# Designing a minibinder against a TNase-like domain

A protein surface that mixes aromatic rings, charged groups and backbone amides poses a chemical problem: a binder has to cover the greasy parts without leaving buried polar atoms unpaired. The surface here belonged to a TNase-like domain-containing protein, and the binder was a helical protein of 94 residues.

Target sequence, possibly a single domain of the protein: MIKEQLYTFKANCYNVVDGDTIDVILDFGFDISADRRLRLLNVDTPERGQENYKEATEFVKDKVYNNEVLVQTYKDDNFGRYLANVYFGEDEVSLSDAIKESGLIKPNSKWNEGEQND

Starting binder: SEEEIRAARRLLQRNPKLREAVIEIILEAASSGLTESEIRRLFSILISALSEAAGEGEPAEEAIAEVFERMREYAQEIGNESFAEALERLLRRR

The predicted pose of the binder on its target:
């Protein structure tokens, strides 16, 4: 079970890799920052070459590219990526939830079944 | 203080291994359930340790060891076993 995370980092998204993966600069304050690739928790979007790949990528880009986001990170053992909850906009909307509501996801992927109540 | 923050920043800019260790400690703390006030104290402890290391001209490896020791003491002080375990894993990888 993932432990409750009580601290949310500010970050700036500078690149959208695809619908469920973005690159950000995390801001820790005190002039400490880190460049990290984030894999969104609880959502799985189409891969390159699959239907809606471009649409999902553009949806995410419209929401977060060149914008400040709020991030809760979890360490990923698969190297080079952190799992994360990402929130955007003044209303601090969950990006994973927004993507799922758009329908631009892989059908039948277990990654889409987390956090969201069925 | 601003003076301590500037000293810590310069040290981190000059020492990539130390900078990465500090970043990993911060990310592990966030994942370990520290409260907002506990995170603010963590940053204060880090800045103080880094400022001292900068003033003494310590080699990067000595500064890393000192940072980990202070973080271990802090994890024990607040009773956060998850954070203490994470720190031990990070230290063993070095």
């Amino acid at each position: 079970m993932i432990k409750e995370q009580l601290y949310t980092f500010k970050a700036n998204c500078y690149n959208v890799v695809d619908g469920d993966t973005i690159d950000v600069i995390l801001d820790f304050g005190f002039d400490i920052s880190a460049d990290r690739r984030l894999r969104l928790l609880n959502v799985d979007t189409p891969e390159r070459g699959q239907e809606n790949y471009k649409e999902a990528t553009e949806f995410v880009k419209d929401k977060v590219y060149n914008n400040e986001v709020l991030v809760q990170t979890y360490k990923d053992d698969n190297f080079g990526r952190y799992l994360a909850n990402v929130y955007f906009g003044e209303d601090e909307v969950s990006l994973s939830d927004a993507i799922k509501e758009s329908g631009l996801i892989k059908p039948n992927s277990k990654w889409n079944e987390g956090e969201q109540n069925d | 203080s601003e003076e301590e923050i500037r000293a810590a920043r310069r040290l981190l800019q000059r020492n990539p291994k130390l900078r990465e260790a500090v970043i990993e400690i911060i990310l592990e703390a966030a994942s370990s359930g520290l409260t907002e006030s506990e995170i603010r104290r963590l940053f204060s402890i880090l800045i103080s340790a880094l400022s001292e290391a900068a003033g003494e001209g310590e080699p990067a490896e000595e500064a890393i060891a000192e940072v980990f020791e202070r973080m271990r003491e802090y994890a024990q002080e607040i009773g956060n076993e998850s954070f203490a375990e994470a720190l031990e894993r990070l230290l063993r990888r070095r």

All structures were modelled, and every verdict on binding came from a prediction about the interface, with nothing measured.

In the starting model, binder helix 1 lay against the target's F30, D31 and I32. Helix 2 covered the target's F9, F28 and Y82, and helix 3 reached its Y7, F28 and F30. Each variant was made from the running best and compared with it. Substitutions always refer to the binder.

## Helix 2 and the aromatic face

R19A+I23A+F43E was predicted to leave binding about the same. Binder A23 still touched the target's F28 but no longer reached I32 or A34, while E43 kept the target's F30 and lost F28. Binder R19 had only grazed the target, so trimming it removed little. The contacts did not explain why the lost hydrophobic cover mattered so little, and the starting design remained the running best.

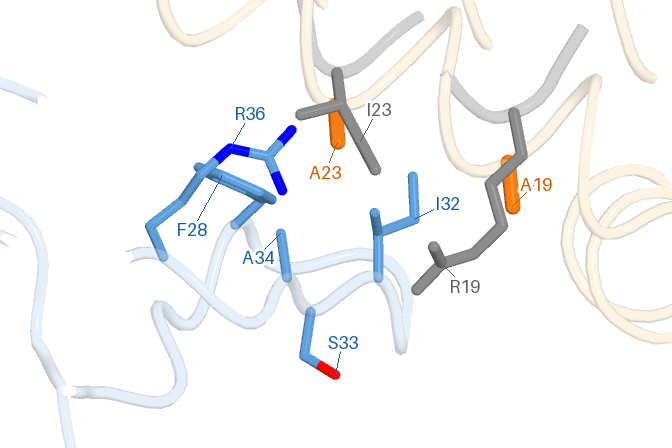
Binder substitutions I23A and R19A beside target F28, I32, S33, A34 and R36, with old side chains in gray, new ones in orange and target residues in blue. Each close-up shows one of several predicted models, with close polar atoms joined by dashes; the text follows the consensus of the predictions, so the two can differ.

L27Y+E28W+A30T+I39S was predicted to impair binding severely. No reliable complex emerged, so the new contacts could not be read. Binder L27 and A30 had both rested on the target's F9, and I39 on its Y7. Adding hydroxyl groups at all three positions may have suited these rings poorly, but no one substitution could be blamed.

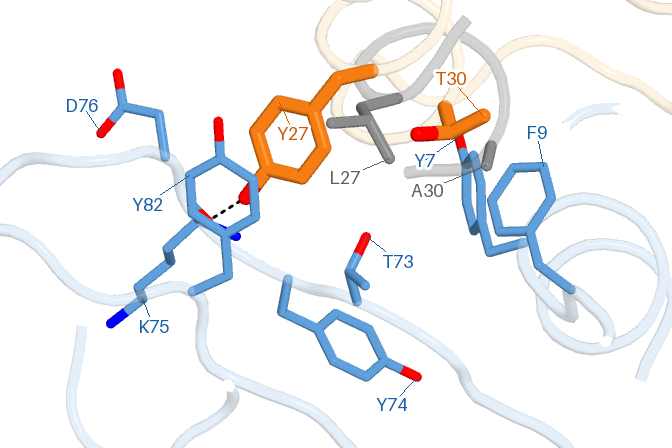
L27Y and A30T, shown with target Y7, F9, T73, Y74 and Y82.

L12F+I23F+E28D+G33N also impaired predicted binding sharply, leaving the binder's placement uncertain. Binder L12 and I23 had shared the target's I32, whereas E28 and G33 had no lasting contact. Two new rings might have crowded that patch, or losing a flexible glycine might have strained the loop.

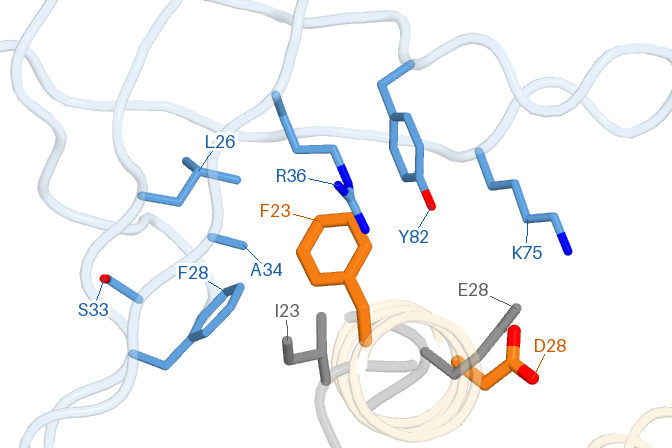
I23F and E28D near target F28, A34, R36 and K75.

A30G was predicted to improve binding and became the running best. The binder's alanine had leaned on the target's F9, and the glycine instead formed a backbone-to-backbone hydrogen bond with the target's Y7. As this was the only substitution, the gain belonged to it. Removing the methyl group probably let the end of helix 2 settle closer to the target.

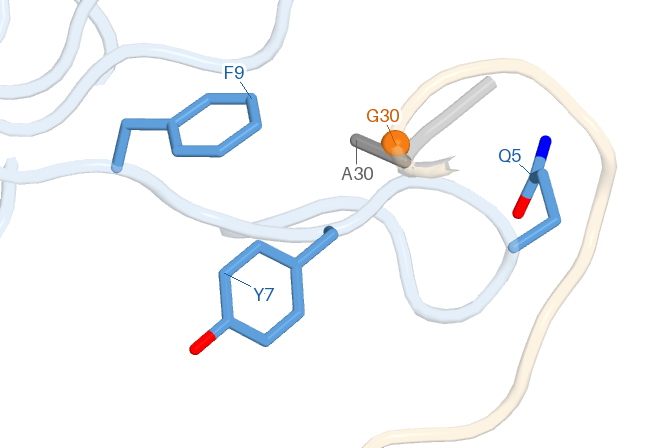
A30G alongside target Q5, Y7 and F9.

For R19L+L27F+S31F+I39V, the prediction was greatly impaired binding. Binder F31 spread over the target's T73, Y74 and K75 but could not make the serine's hydrogen bond to the Y74 backbone. L19 gave up a bond to the target's S33 backbone, and the binder's G30 lost its bond to Y7. F27 exchanged the target's F9 for L26, while V39 stayed on Y7. The added nonpolar bulk apparently did not repay the lost polar pairing.

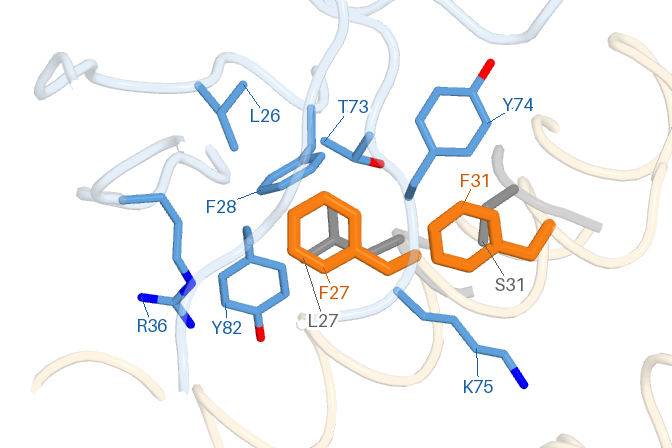
L27F and S31F with target L26, F28, T73, Y74, K75 and Y82.

## Helix 3 and the neighboring contacts

E36N+I39M made little difference to predicted binding and was not kept. The longer, flexible M39 reached the target's F9 as well as Y7, while N36, like the glutamate before it, only brushed the target. Binder S31 gained a hydrogen bond to the target's T73, but R19 and G30 lost theirs to the target backbone, so gains and losses may have cancelled.

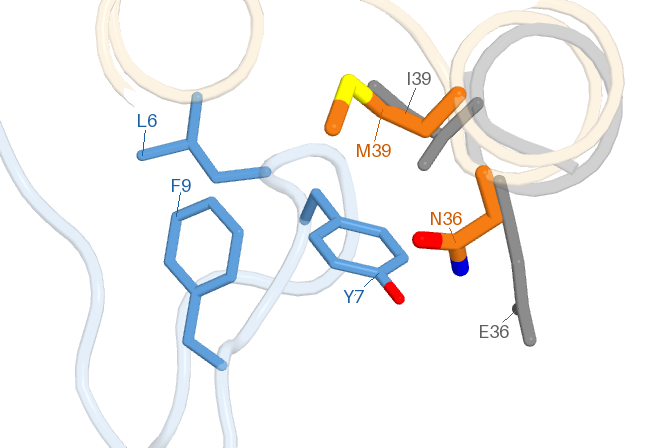
I39M and E36N next to target L6, Y7 and F9.

R9S+I23G+S31D+F43E was predicted to impair binding heavily, and the model gave no dependable arrangement. The replaced residues had covered much of the site: binder R9 met the target's D31, I23 and F43 shared its F28, and S31 bonded to its Y74 backbone. Removing these together, while placing a glycine within helix 2, was plausibly too much.

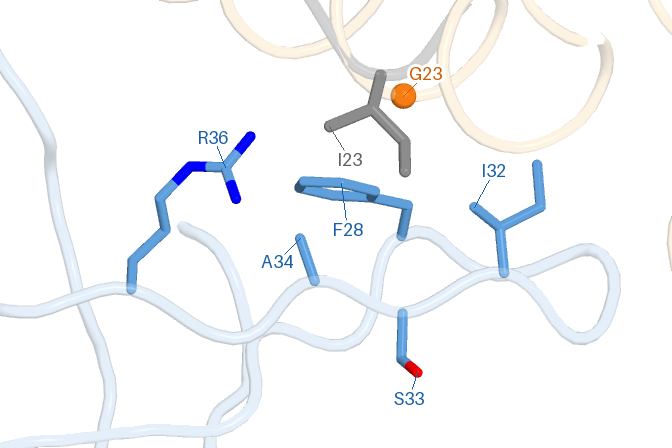
I23G beside target F28, I32, S33, A34 and R36.

R10A+I39M+F43H improved predicted binding, and all three substitutions were carried forward. Binder F43 had contacted the target's F28 and F30. Histidine kept a ring against F30 and added a hydrogen bond to the F28 backbone, which phenylalanine's side chain cannot do. M39 remained on the target's Y7, and position 10 stayed out of contact. Binder A8 and L12 gained contact with the target's F30, although I5 left it and E20 lost its salt bridge to the target's R36. The histidine offered a plausible explanation but was not tested alone.

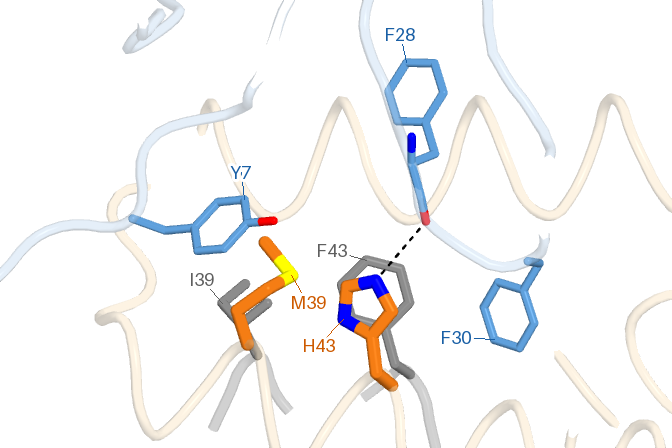
F43H and I39M against target Y7, F28 and F30.

R9K+E36N was predicted to improve binding further, making it the running best. Binder K9 preserved the arginine's salt bridge to the target's D31 and its contact with F30, and also lay against D31. N36 retained a backbone hydrogen bond with the target's Q5 and now rested on Y7. A shorter, neutral side chain may have fitted beside that ring more easily, though E36N had brought no clear gain in its earlier pairing.

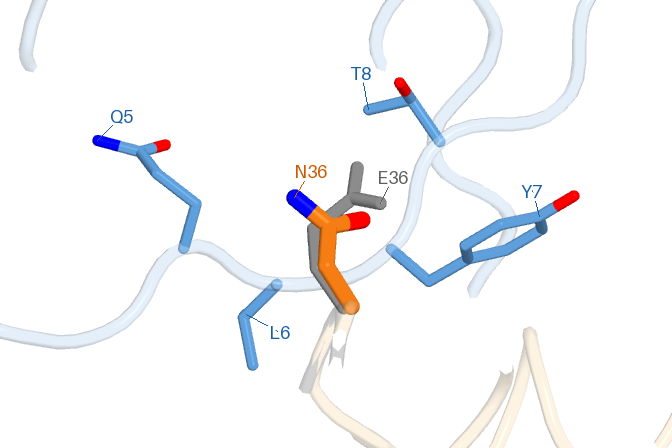
E36N with target Q5, L6, Y7 and T8.

## Helix 2 and the following loop

With K9W+L12S+L27A+L34Y, predicted binding was badly impaired and no trustworthy complex was found. Tryptophan could not replace the salt bridge from binder K9 to the target's D31. The smaller S12 and A27 offered less surface where leucines had met the target's F30 and F28, respectively. Binder L34 had bonded to the target's Y7 through its backbone, so the effect of tyrosine there was unclear.

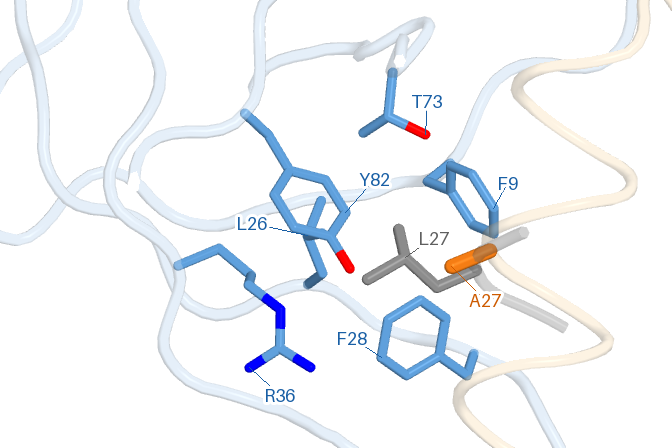
L27A among target F9, L26, F28, R36, T73 and Y82.

R19N+G30M+L46A was likewise predicted to impair binding severely, with no settled position for the binder. Its G30 had sat just within reach of the target's F9 and T73, where methionine may have lacked room. That would fit the benefit of A30G, but the variant also shortened binder R19 and L46, which had covered the target's I32 and F30.

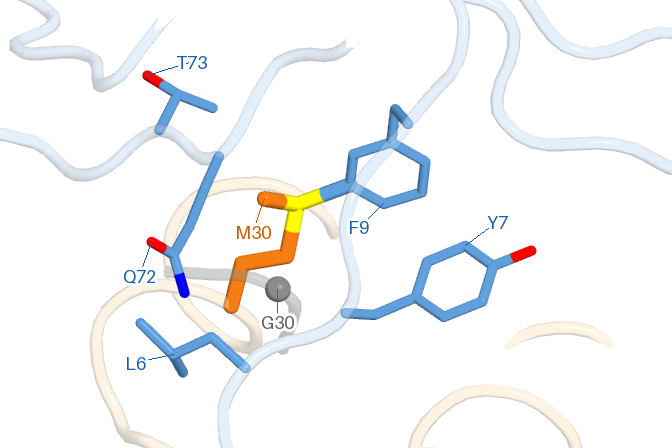
G30M near target L6, Y7, F9, Q72 and T73.

The prediction for I23A+L27F+I47Q+A84L was improved binding, and it took over as the running best. Binder F27 kept the leucine's contacts with the target's F9, F28, R36 and Y82 and extended to L26 and T73. One helical turn away, A23 stayed on the target's F28 but released I32. Q47 still met the target's F30, and L84 lay away from the interface. The smaller residue at 23 may have made room for the ring at 27, though the four effects could not be separated.

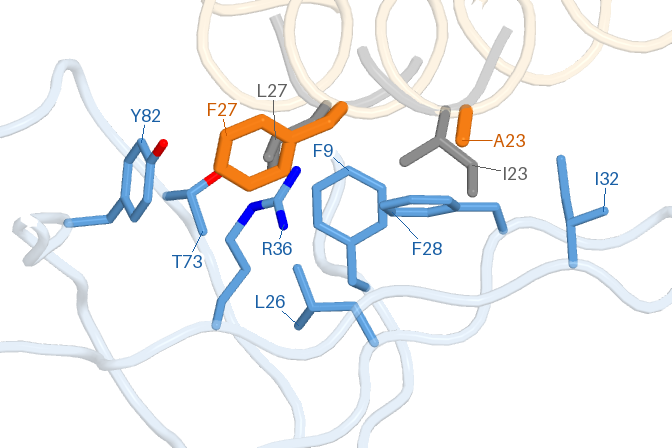
L27F and I23A with target F9, L26, F28, I32, R36, T73 and Y82.

S31F+T35I+S82A was predicted to impair binding by a wide margin. Binder F31 again lay across the target's T73, Y74 and K75, this time at the cost of a hydrogen bond to T73. I35 contacted the target's Q5 and L6 instead of E4, F27 lost the target's R36, and binder position 82 made no lasting contact. Both variants containing S31F fared poorly, suggesting that a small hydroxyl suited this spot better than a ring.

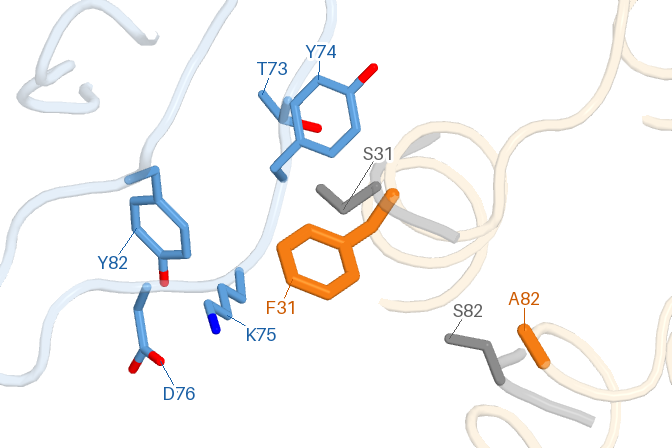
S31F and S82A, with target T73, Y74, K75, D76 and Y82 drawn.

F27H+L34A+L46Q impaired predicted binding. Binder H27 kept the phenylalanine's neighbors and added a hydrogen bond to the target's T73. A34 held the backbone bond to the target's Y7 and Q46 stayed on its F30, but binder S37 lost a hydrogen bond to the target's E4. With most contacts intact, the cause was uncertain, although burying more polar side chains against aromatic rings may have carried a cost.

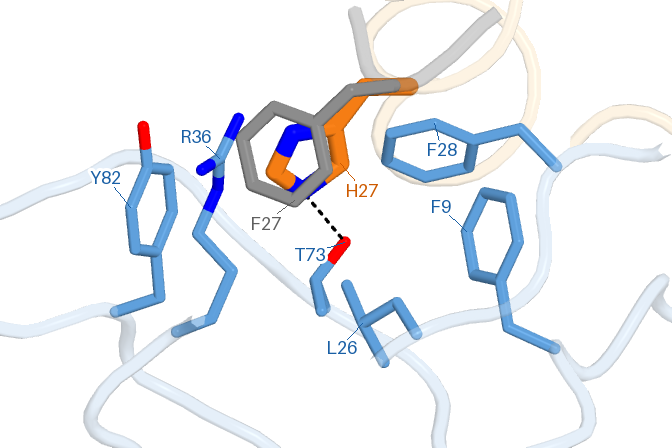
F27H surrounded by target F9, L26, F28, R36, T73 and Y82.

K9Q+R19S+A23V+L34F left predicted binding essentially unchanged, so the running best stood. Binder Q9 kept its contacts with the target's F30 and D31 without the salt bridge. S19 nearly lost the target's I32, but V23 and L12 picked it up, perhaps compensating. F34 preserved the backbone bond to the target's Y7, while binder S37 again lost its bond to E4. The salt bridge appeared dispensable in this combination.

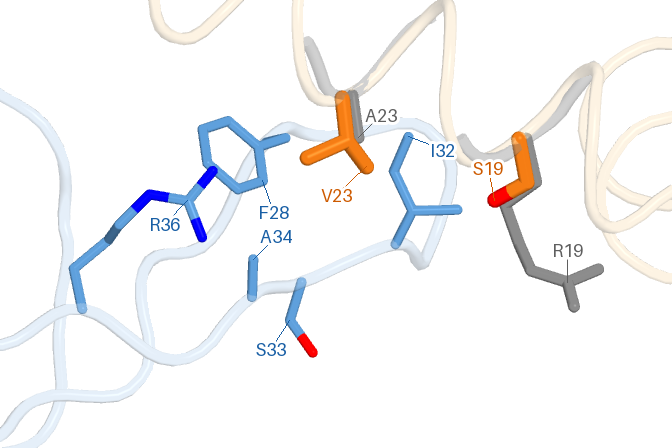
A23V and R19S beside target F28, I32, S33, A34 and R36.

F27M was predicted to have little effect on binding and was not adopted. Methionine lost the target's F9 but kept the ring's other partners. Binder E28 gained a salt bridge with the target's K75, and the G30 backbone bonded to the target's T73. A flexible nonpolar chain evidently served about as well as an aromatic one.

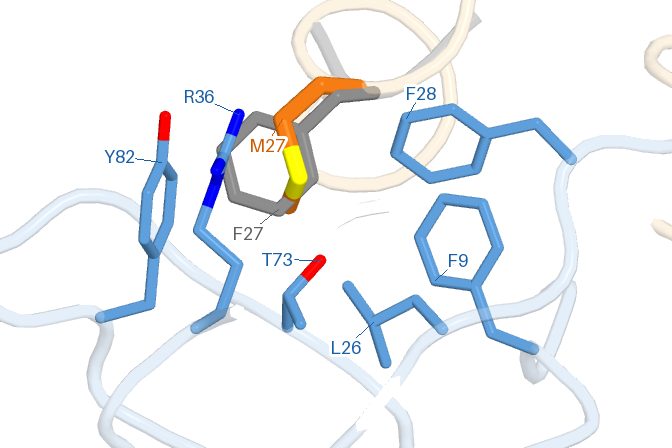
F27M with target F9, L26, F28, R36, T73 and Y82.

F27G also gave about the same predicted binding and was not kept. Binder G27 only skimmed the target's F28 and R36, while A23 lost the target's F28 and S31 no longer rested on T73. New links from binder E28 to the target's K75 and from R19 to its D31 backbone may have helped, but the contacts did not fully explain the result. It showed that the many contacts of F27 did not make that side chain essential in the model.

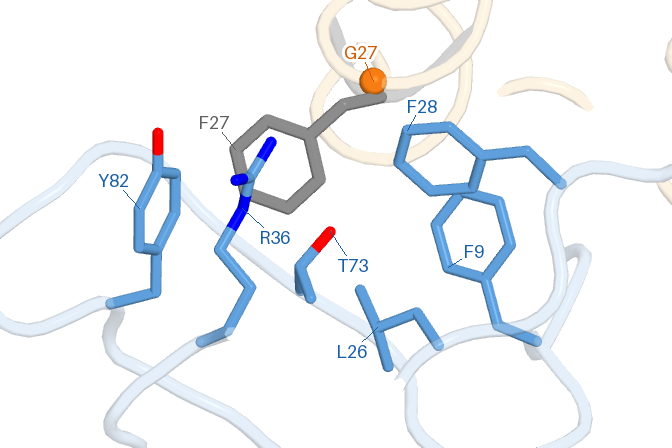
F27G among target F9, L26, F28, R36, T73 and Y82.

## The whole interface

The best design overall came from the I23A+L27F+I47Q+A84L variant and also carried A30G, R10A, I39M, F43H, R9K and E36N. Its modelled interface was confident, and it was predicted to bind far better than the starting design.

Its sequence: SEEEIRAAKALLQRNPKLREAVAEIIFEAGSSGLTNSEMRRLHSILQSALSEAAGEGEPAEEAIAEVFERMREYAQEIGNESFLEALERLLRRR

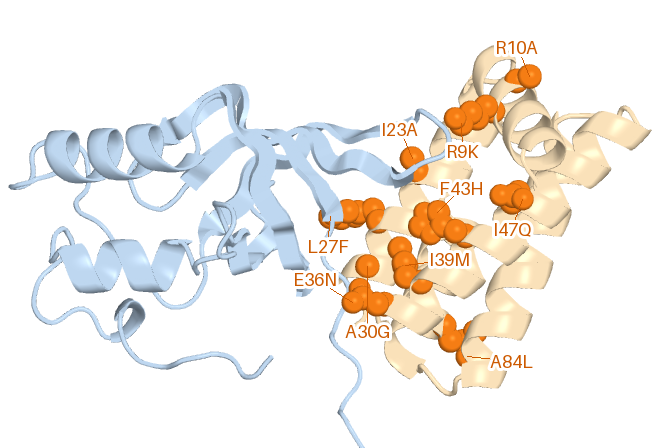
The whole final complex, with the target in pale blue, the binder in pale orange and side chains that differ from the start as orange spheres.

The predictions favored a binder that covered the target's aromatic residues while pairing with the polar atoms beside them. Binder A8, L12, I26 and L46 supplied nonpolar surface for the target's F30, and M39 lay on its Y7 and F9. Binder H43 combined a ring against F30 with a hydrogen bond to the F28 backbone. Along the target's N-terminal stretch, the backbones of binder L34 and N36 paired with Y7 and Q5.

At the end of helix 2, the predictions favored glycine at binder position 30, the only improvement traced to one substitution, and serine at 31 for hydrogen bonding near the target's T73 and Y74. A small nonpolar residue suited binder position 23. Lysine at 9 complemented the target's D31, though glutamine was tolerated, and position 27 accepted phenylalanine, methionine or even glycine.

The changes to avoid, on these predictions, were larger side chains at binder position 30, phenylalanine or aspartate at 31, and replacing L46 with a small or polar residue. Each of these appeared only alongside other substitutions, so the warnings remained inferences.